Engineer: The target is a DUF4240 domain-containing protein from Weeksellaceae, possibly just one domain of it: MMERKIFKDVLWETIEDYTMLLHLLPCIYNDINEKYDNNLEVAKKILLFYLENDYVSFFYENWKNPLNYIEIPKDKALKLLVETSSWENLDKDDLWVTASATKKGEHLYYSGEIMDENFKIPELFV

The starting binder is a nanobody, numbered sequentially along its chain: EVQLVESGGGLVQAGGSLRLSCVASGITFKKSLRAWYRQPPGNERDWVATIKEGITFYADSVKGRFTVSRDNAKNTLYLQMNSLEPEDTATYYCWDRKQNIWGQGTLVTVSS

The predicted pose of the binder on its target:
Amino acid sequence: MMERKIFKDVLWETIEDYTMLLHLLPCIYNDINEKYDNNLEVAKKILLFYLENDYVSFFYENWKNPLNYIEIPKDKALKLLVETSSWENLDKDDLWVTASATKKGEHLYYSGEIMDENFKIPELFV
Amino acid sequence: EVQLVESGGGLVQAGGSLRLSCVASGITFKKSLRAWYRQPPGNERDWVATIKEGITFYADSVKGRFTVSRDNAKNTLYLQMNSLEPEDTATYYCWDRKQNIWGQGTLVTVSS
Repeated sequence: MMERKIFKDVLWETIEDYTMLLHLLPCIYNDINEKYDNNLEVAKKILLFYLENDYVSFFYENWKNPLNYIEIPKDKALKLLVETSSWENLDKDDLWVTASATKKGEHLYYSGEIMDENFKIPELFV
Repeated sequence: EVQLVESGGGLVQAGGSLRLSCVASGITFKKSLRAWYRQPPGNERDWVATIKEGITFYADSVKGRFTVSRDNAKNTLYLQMNSLEPEDTATYYCWDRKQNIWGQGTLVTVSS
């Protein structure tokens, strides 16, 4: 129940915009209520699920001319997900890894399926 | 349907100031990245400024003179332009990244 809410709220952040991976951590922290020191690992599990099932895509972005964003192929996005640098502010180059929901991810959110007990999600806290 | 409408352009003397507005109608995302671009006469569209969640970036040519801001309650993006130079003459466009929509543009002419 609470785990589904965390999945839903992370998905919303990727619906609302192209969201820096680092910026997903406060969202998770607020839902978990400070009890877990591994919010990064929780974020990685959620994004892995969303990437593998095509609910989100990753992008390279430069906010100093944001028309030039570039979608990252899924196999490379999966590699970037586990790299520490993807979760840091790399402002030296002003290049950011962001996540954005696909149309499939938007449907998962707006249909309410993510909150359905029969919809399978990975375990976050075991 | 979402639409963006720019206003506030006009003729101004060098050294003067203008404030551009870009009003969004329809349902918009409060956190979506917004940007100002400009197209000088006979030239390509150039990036001017970006704002997302209070974080701002500026092209070197306008840094220190222009300020981008956003009022989510009014669904309005602003560009405050100070110390205008003739080289700032252009049609100014606002852009919403998540919706991938542009306004119609507002002309700014800076005379010597």

Where does it sit?

Analyst: The target site spans a helix carrying W12 and E16, the neighbouring loop residues D17 and Y18, E61 on a strand, and a loop from W63 to Y69. It mixes acidic groups with hydrophobic surfaces. All structures and binding effects here are computed, with no experiment behind them.

Engineer: The first variant makes two binder changes, L33R and K52L. L33 rests on target W63 and P66 and hydrogen-bonds to D17 through its backbone. K52 contacts W63 and forms a salt bridge with D17.

Analyst: The pair is predicted to be strongly deleterious, with no reliable pose. Putting charge against rings and removing a salt bridge could each contribute.

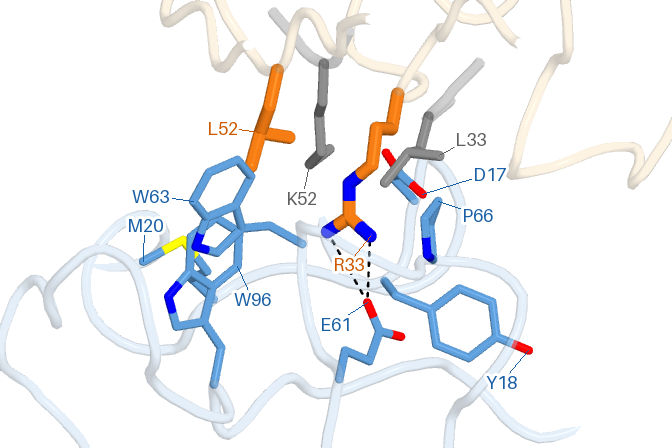
L33R and K52L near target D17, W63 and P66, with old side chains gray, new ones orange and target residues blue. Throughout, dashed lines are the polar contacts of just the one model drawn; the description keeps to bonds found in a majority of the models.

Engineer: What about L33F alone, at that same contact with target W63 and P66?

Analyst: The modelled interaction gets weaker, and the binder's placement becomes uncertain. Phenylalanine is still hydrophobic, so the space may suit leucine's size and shape better.

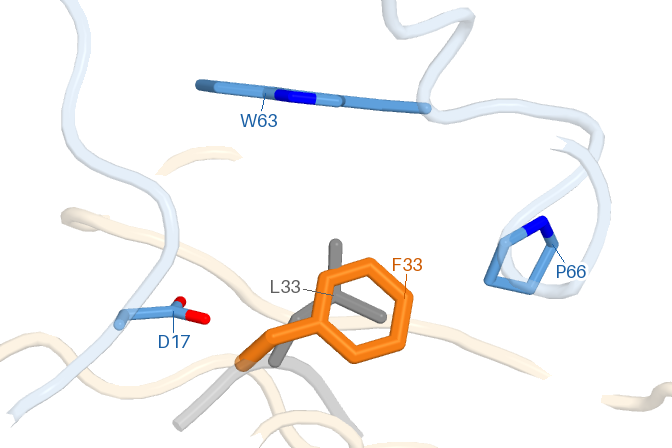
L33F beside target D17, W63 and P66.

Engineer: And F57H? The binder's phenylalanine lies against target W63 and K64.

Analyst: That is predicted to be deleterious, and no dependable pose emerges. A more polar ring may be a poorer partner for tryptophan and the hydrocarbon part of lysine.

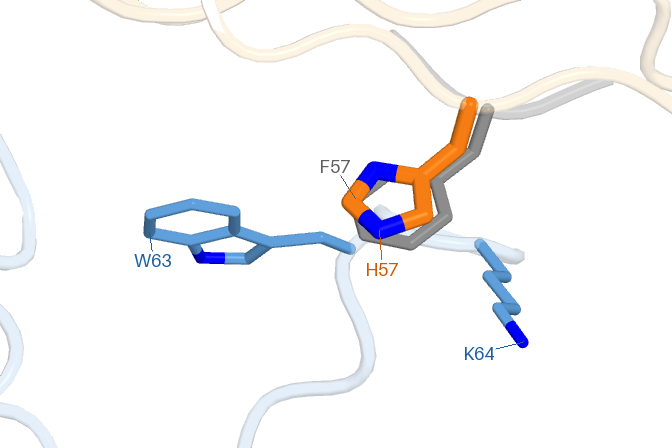
F57H beside target W63 and K64.

Engineer: Take T50K with R97H. T50 touches target W63 and hydrogen-bonds to its backbone, while R97 lies on Y18 and forms salt bridges with D17 and E61.

Analyst: The modelled interaction gets much weaker, leaving no trustworthy contacts to inspect. Lysine might crowd the target loop, or histidine might lack reach, but the effects can't be separated.

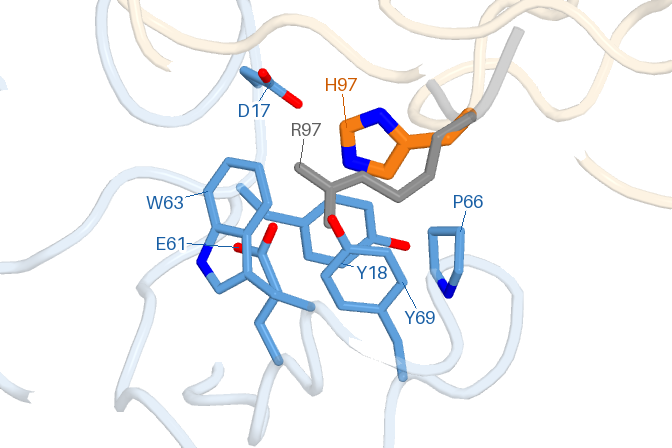
R97H near target D17, Y18 and E61.

Engineer: How does K30L fare, where the lysine only grazes target E16?

Analyst: It is predicted to be neutral. Leucine grazes E16 too, and binder K98 picks up contact with target I15. The charge at 30 seems dispensable, but the starting design remains the parent sequence.

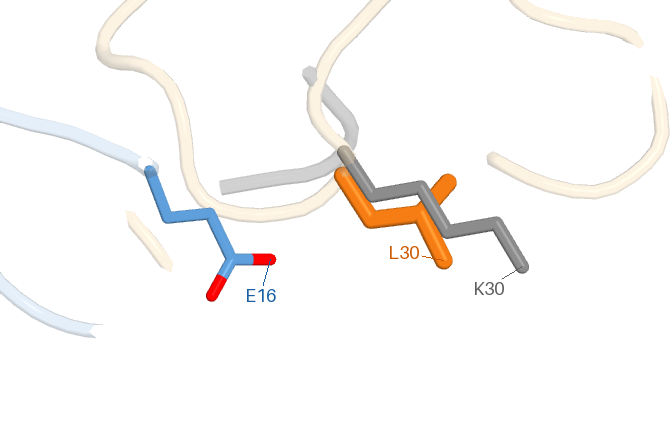
K30L near target E16.

Engineer: Now L33F is paired with K98P. L33 contacts target D17, W63 and P66, and K98 hydrogen-bonds to the backbone of I15.

Analyst: Together they are predicted to be strongly deleterious, with no convincing pose. L33F is already unfavorable alone; proline may add to that by removing a hydrogen-bond donor and constraining CDR3.

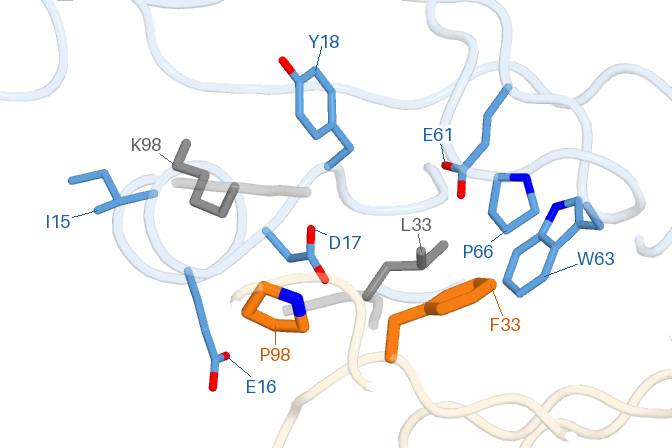
L33F and K98P near target I15, D17, W63 and P66.

Engineer: What of K31H with W95K? K31 pairs with target E13 and touches E16, and W95 covers P66 and L67.

Analyst: The modelled interaction becomes far weaker and the pose unreliable. Trading a large hydrophobic ring for a charge is a plausible cause, though shortening K31 could matter too.

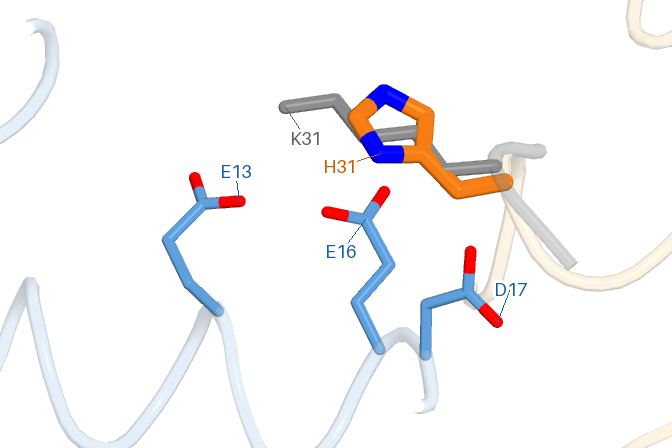
K31H near target E13, E16 and D17.

Engineer: Suppose we combine F29W and I55W. F29 contacts target W12 and E16, whereas I55 has no consistent partner.

Analyst: The combination is predicted to be neutral, so it isn't kept. W55 reaches target M20, H23 and W63, while W29 keeps E16 but loses W12. The gain and loss may cancel.

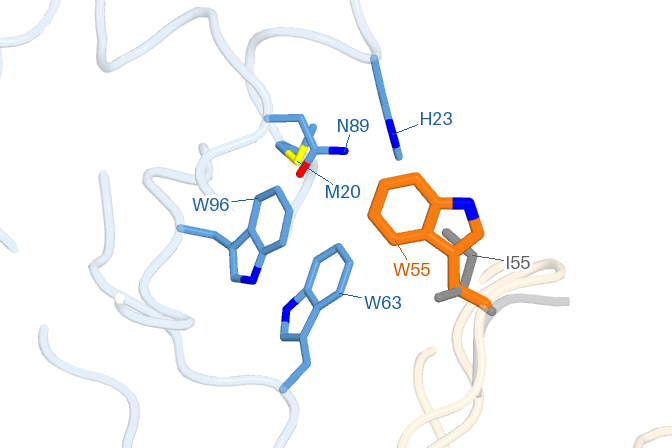
I55W near target M20, H23 and W63.

Engineer: Next come S32A and F57V. S32 brushes target E16 and D17, and F57 leans on W63 and K64.

Analyst: The modelled interaction is about unchanged, and the parent sequence stays. Alanine brushes the same residues, while valine keeps both contacts and adds target K92. Elsewhere, binder K52 gains a salt bridge with E61, and Y37 loses its hydrogen bond to N65. At least in this pairing, position 57 seems not to need a ring.

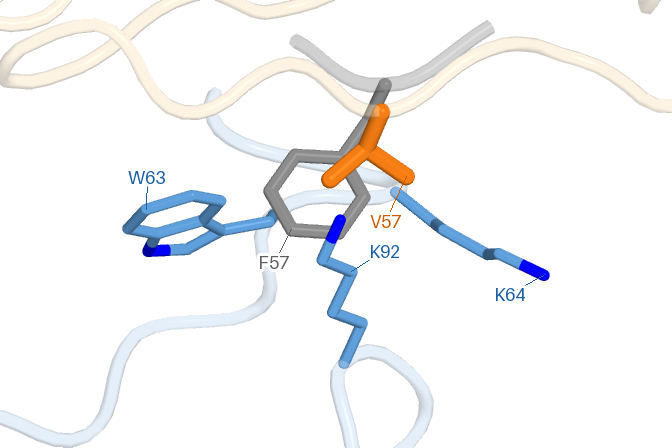
F57V near target W63, K64 and K92.

Engineer: And F57N, facing the same target W63 and K64?

Analyst: It is predicted to be deleterious, without a well-defined pose. Alongside histidine and valine, this suggests that the position prefers a nonpolar side chain.

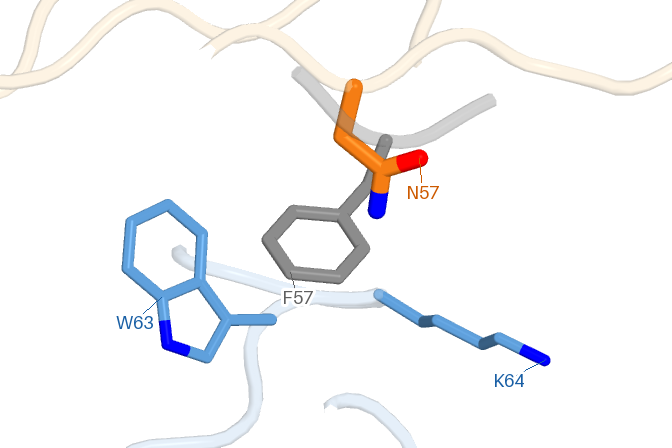
F57N beside target W63 and K64.

Engineer: What happens with A35M? The alanine makes only a faint contact with target P66.

Analyst: The modelled interaction weakens sharply, and the binder has no reliable placement. There is probably too little room for methionine, either at the interface or within the nanobody.

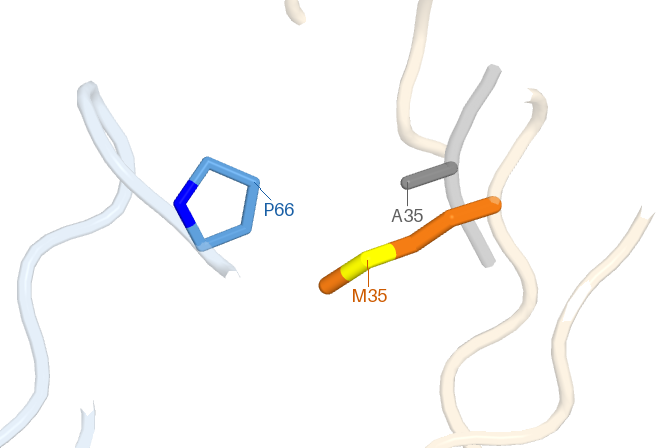
A35M near target P66.

Engineer: Consider K30H with I55R. K30 skims target E16, and I55 has no lasting contact.

Analyst: This pair is predicted to be beneficial and becomes the parent sequence. H30 has no stable partner here, while R55 just reaches target N89, D91 and W96. Binder K52 gains a hydrogen bond to Y18's backbone, but L33 and R97 lose their bonds to D17, and binder E53 sits near that like charge. Attraction between R55 and D91 may help, although the contacts don't clearly explain the gain.

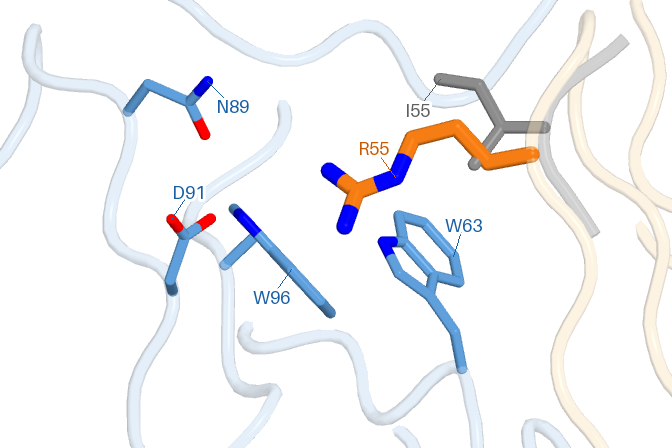
I55R near target N89, D91 and W96.

Engineer: On that background, what about K52L and F57L? K52 bonds to target D17 and Y18's backbone and touches W63; F57 meets W63 and K64.

Analyst: The modelled interaction gets much weaker, with no credible pose. Both variants containing K52L do badly, which suggests that its polar bonds matter, but neither tests it alone.

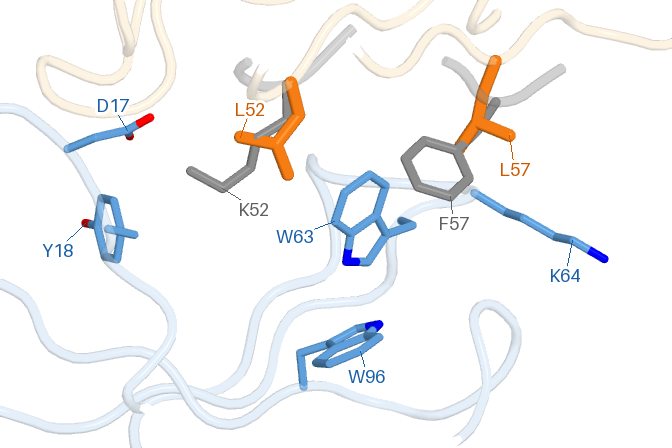
K52L and F57L near target D17, Y18, W63 and K64.

Engineer: Then R97M. The arginine now hydrogen-bonds to target Y18, lies against Y18 and Y69, and forms a salt bridge with E61.

Analyst: The change is predicted to be beneficial and joins the parent sequence. Methionine fits against target Y18, E61 and Y69. Binder R34 gains salt bridges with D17 and E61 and contact with P66, while L33 leaves W63 and P66, and W47 leaves P66. A flexible nonpolar chain probably suits the tyrosines, with R34 taking over the charge pairing.

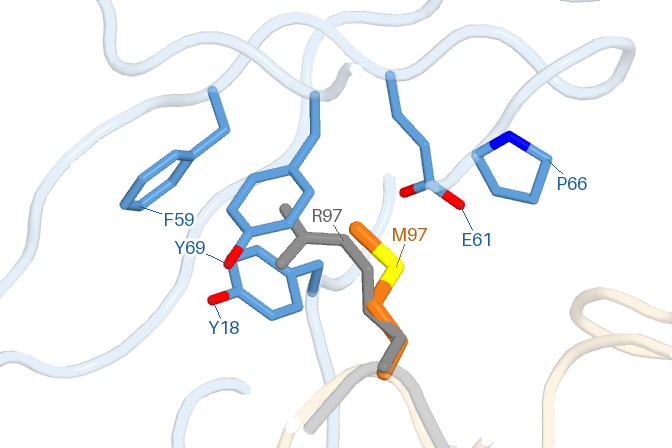
R97M among target Y18, E61 and Y69.

Engineer: How about E53Y with W95I? E53 touches target M20 and hydrogen-bonds to H23, close to acidic D17. W95 spans P66, L67 and Y69.

Analyst: The modelled interaction gets weaker. Y53 bonds to M20's backbone and contacts M20, H23 and W63, but I95 retains only L67, and binder M97 loses Y18 and E61. Losing tryptophan's broad surface may outweigh whatever tyrosine adds.

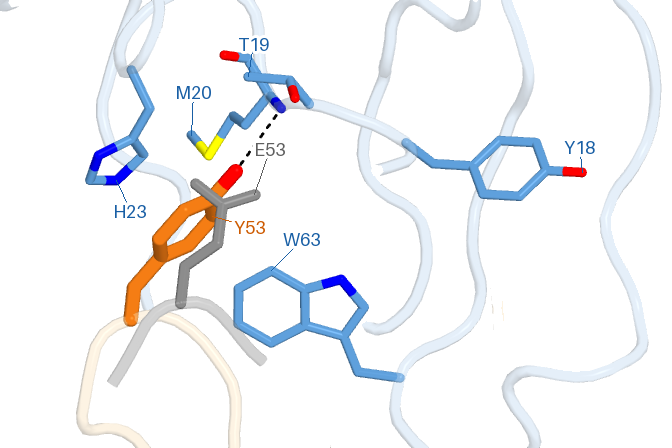
E53Y near target M20, H23 and W63.

Engineer: And S32Y, where the serine lightly touches target E16 and D17?

Analyst: It is predicted to be strongly deleterious. Tyrosine settles against D17, but binder K31 loses its salt bridge with E13, R34 loses P66, and K52 loses E61. The bulky ring likely pushes its neighbours out of place.

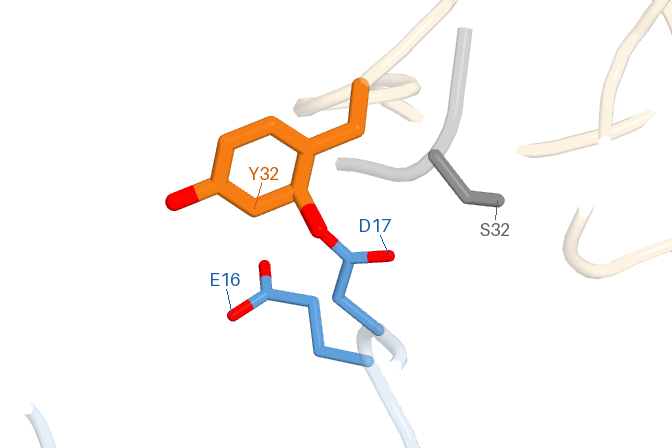
S32Y beside target E16 and D17.

Engineer: Take F29L with E53R. F29 now hardly reaches target E16, while E53 contacts M20 and H23 near D17.

Analyst: The modelled interaction gets stronger, and both changes enter the parent sequence. L29 rests on target W12, and R53 keeps a hydrogen bond to H23. Binder W47 and T50 gain contact with P66, though the salt bridges from K31 to E13 and R34 to E61 go. Relieving repulsion near D17 plausibly helps, but the credit belongs to the pair.

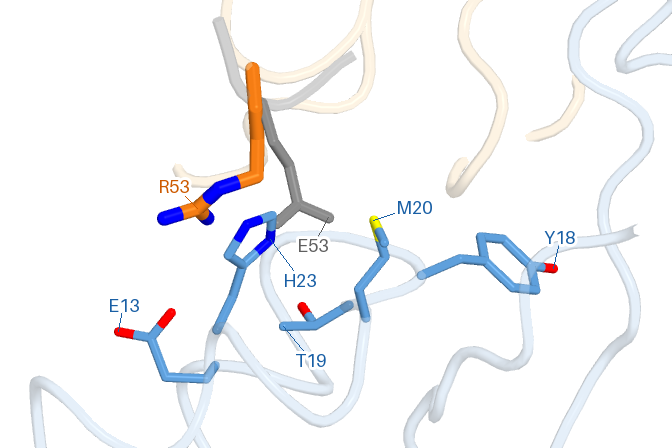
E53R near target E13, M20 and H23.

Engineer: What does S32K do? The serine still only brushes target E16 and D17.

Analyst: It is predicted to be highly deleterious. Lysine merely grazes E16. Binder R53 gains a salt bridge with E13, but K31 loses one with E16, and R34 and T50 lose P66. With alanine tolerated and tyrosine not, small size seems to matter more here than complementary charge.

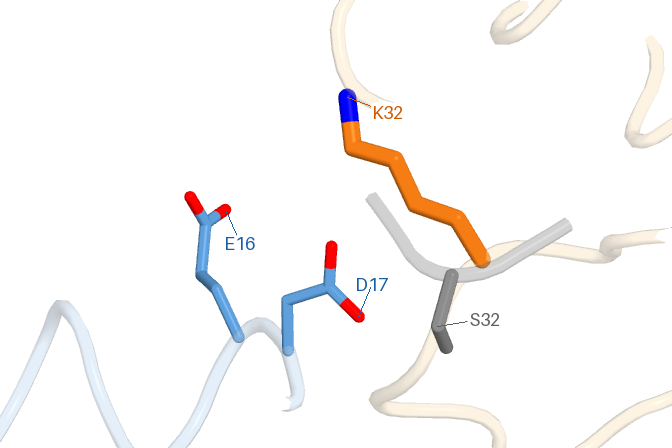
S32K near target E16 and D17.

Engineer: And R34K with T50V? R34 forms a salt bridge with target D17, and both residues touch P66.

Analyst: The modelled interaction becomes far weaker, with no dependable pose, so neither change is kept. Both look conservative, yet arginine's broad charged group or threonine's hydroxyl may be hard to replace.

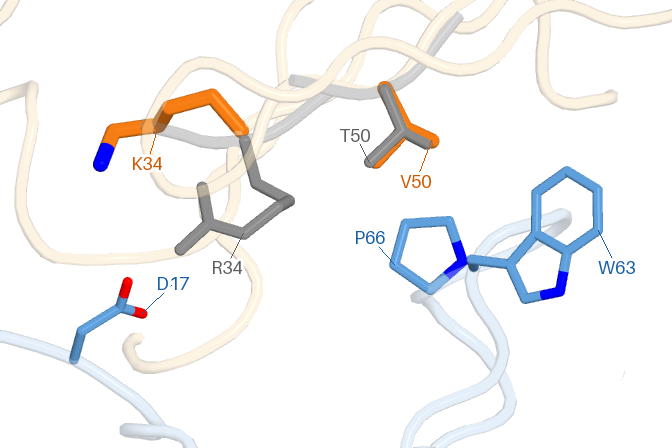
R34K and T50V near target D17, W63 and P66, with the variant laid onto the earlier design's pose.

Engineer: Which design comes out best overall?

Analyst: The one carrying F29L, K30H, E53R, I55R and R97M: EVQLVESGGGLVQAGGSLRLSCVASGITLHKSLRAWYRQPPGNERDWVATIKRGRTFYADSVKGRFTVSRDNAKNTLYLQMNSLEPEDTATYYCWDMKQNIWGQGTLVTVSS

Its modelled interaction is much stronger than the starting design's, with moderate confidence in the interface.

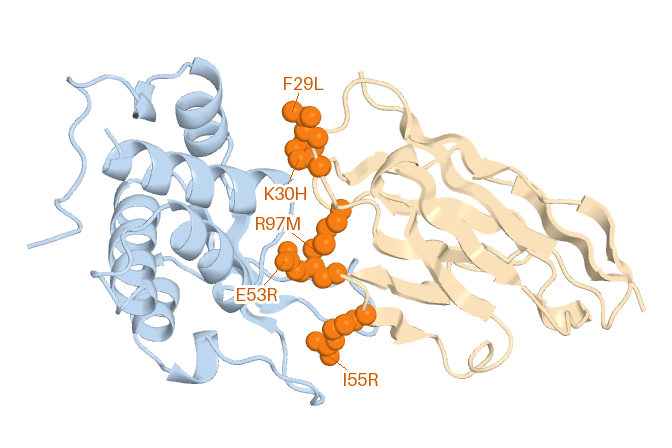
The final complex, with the target pale blue, the binder pale orange and side chains that differ from the start as orange spheres.

Engineer: So what does this target want from a binder?

Analyst: The predictions favor broad hydrophobic cover for the target loop from W63 to Y69, supplied by binder W47, F57, W95 and W102, with Y37 hydrogen-bonding to N65 and L67's backbone. Methionine at binder position 97 suits target Y18 and Y69, and L29 covers W12.

Around that, they favor positive residues placed to reach the target's acids: K31 to E16, R34 to D17, K52 to E61 and R55 to D91. Binder R53 hydrogen-bonds to target H23, while H30 and K98 bond to the backbone of I15 and T14, respectively.

They favor keeping binder positions 32 and 35 small, 33 as leucine and 57 nonpolar. Replacing R34, T50, K52 or W95 looks risky, as does an acid at 53, though that evidence comes only from paired changes.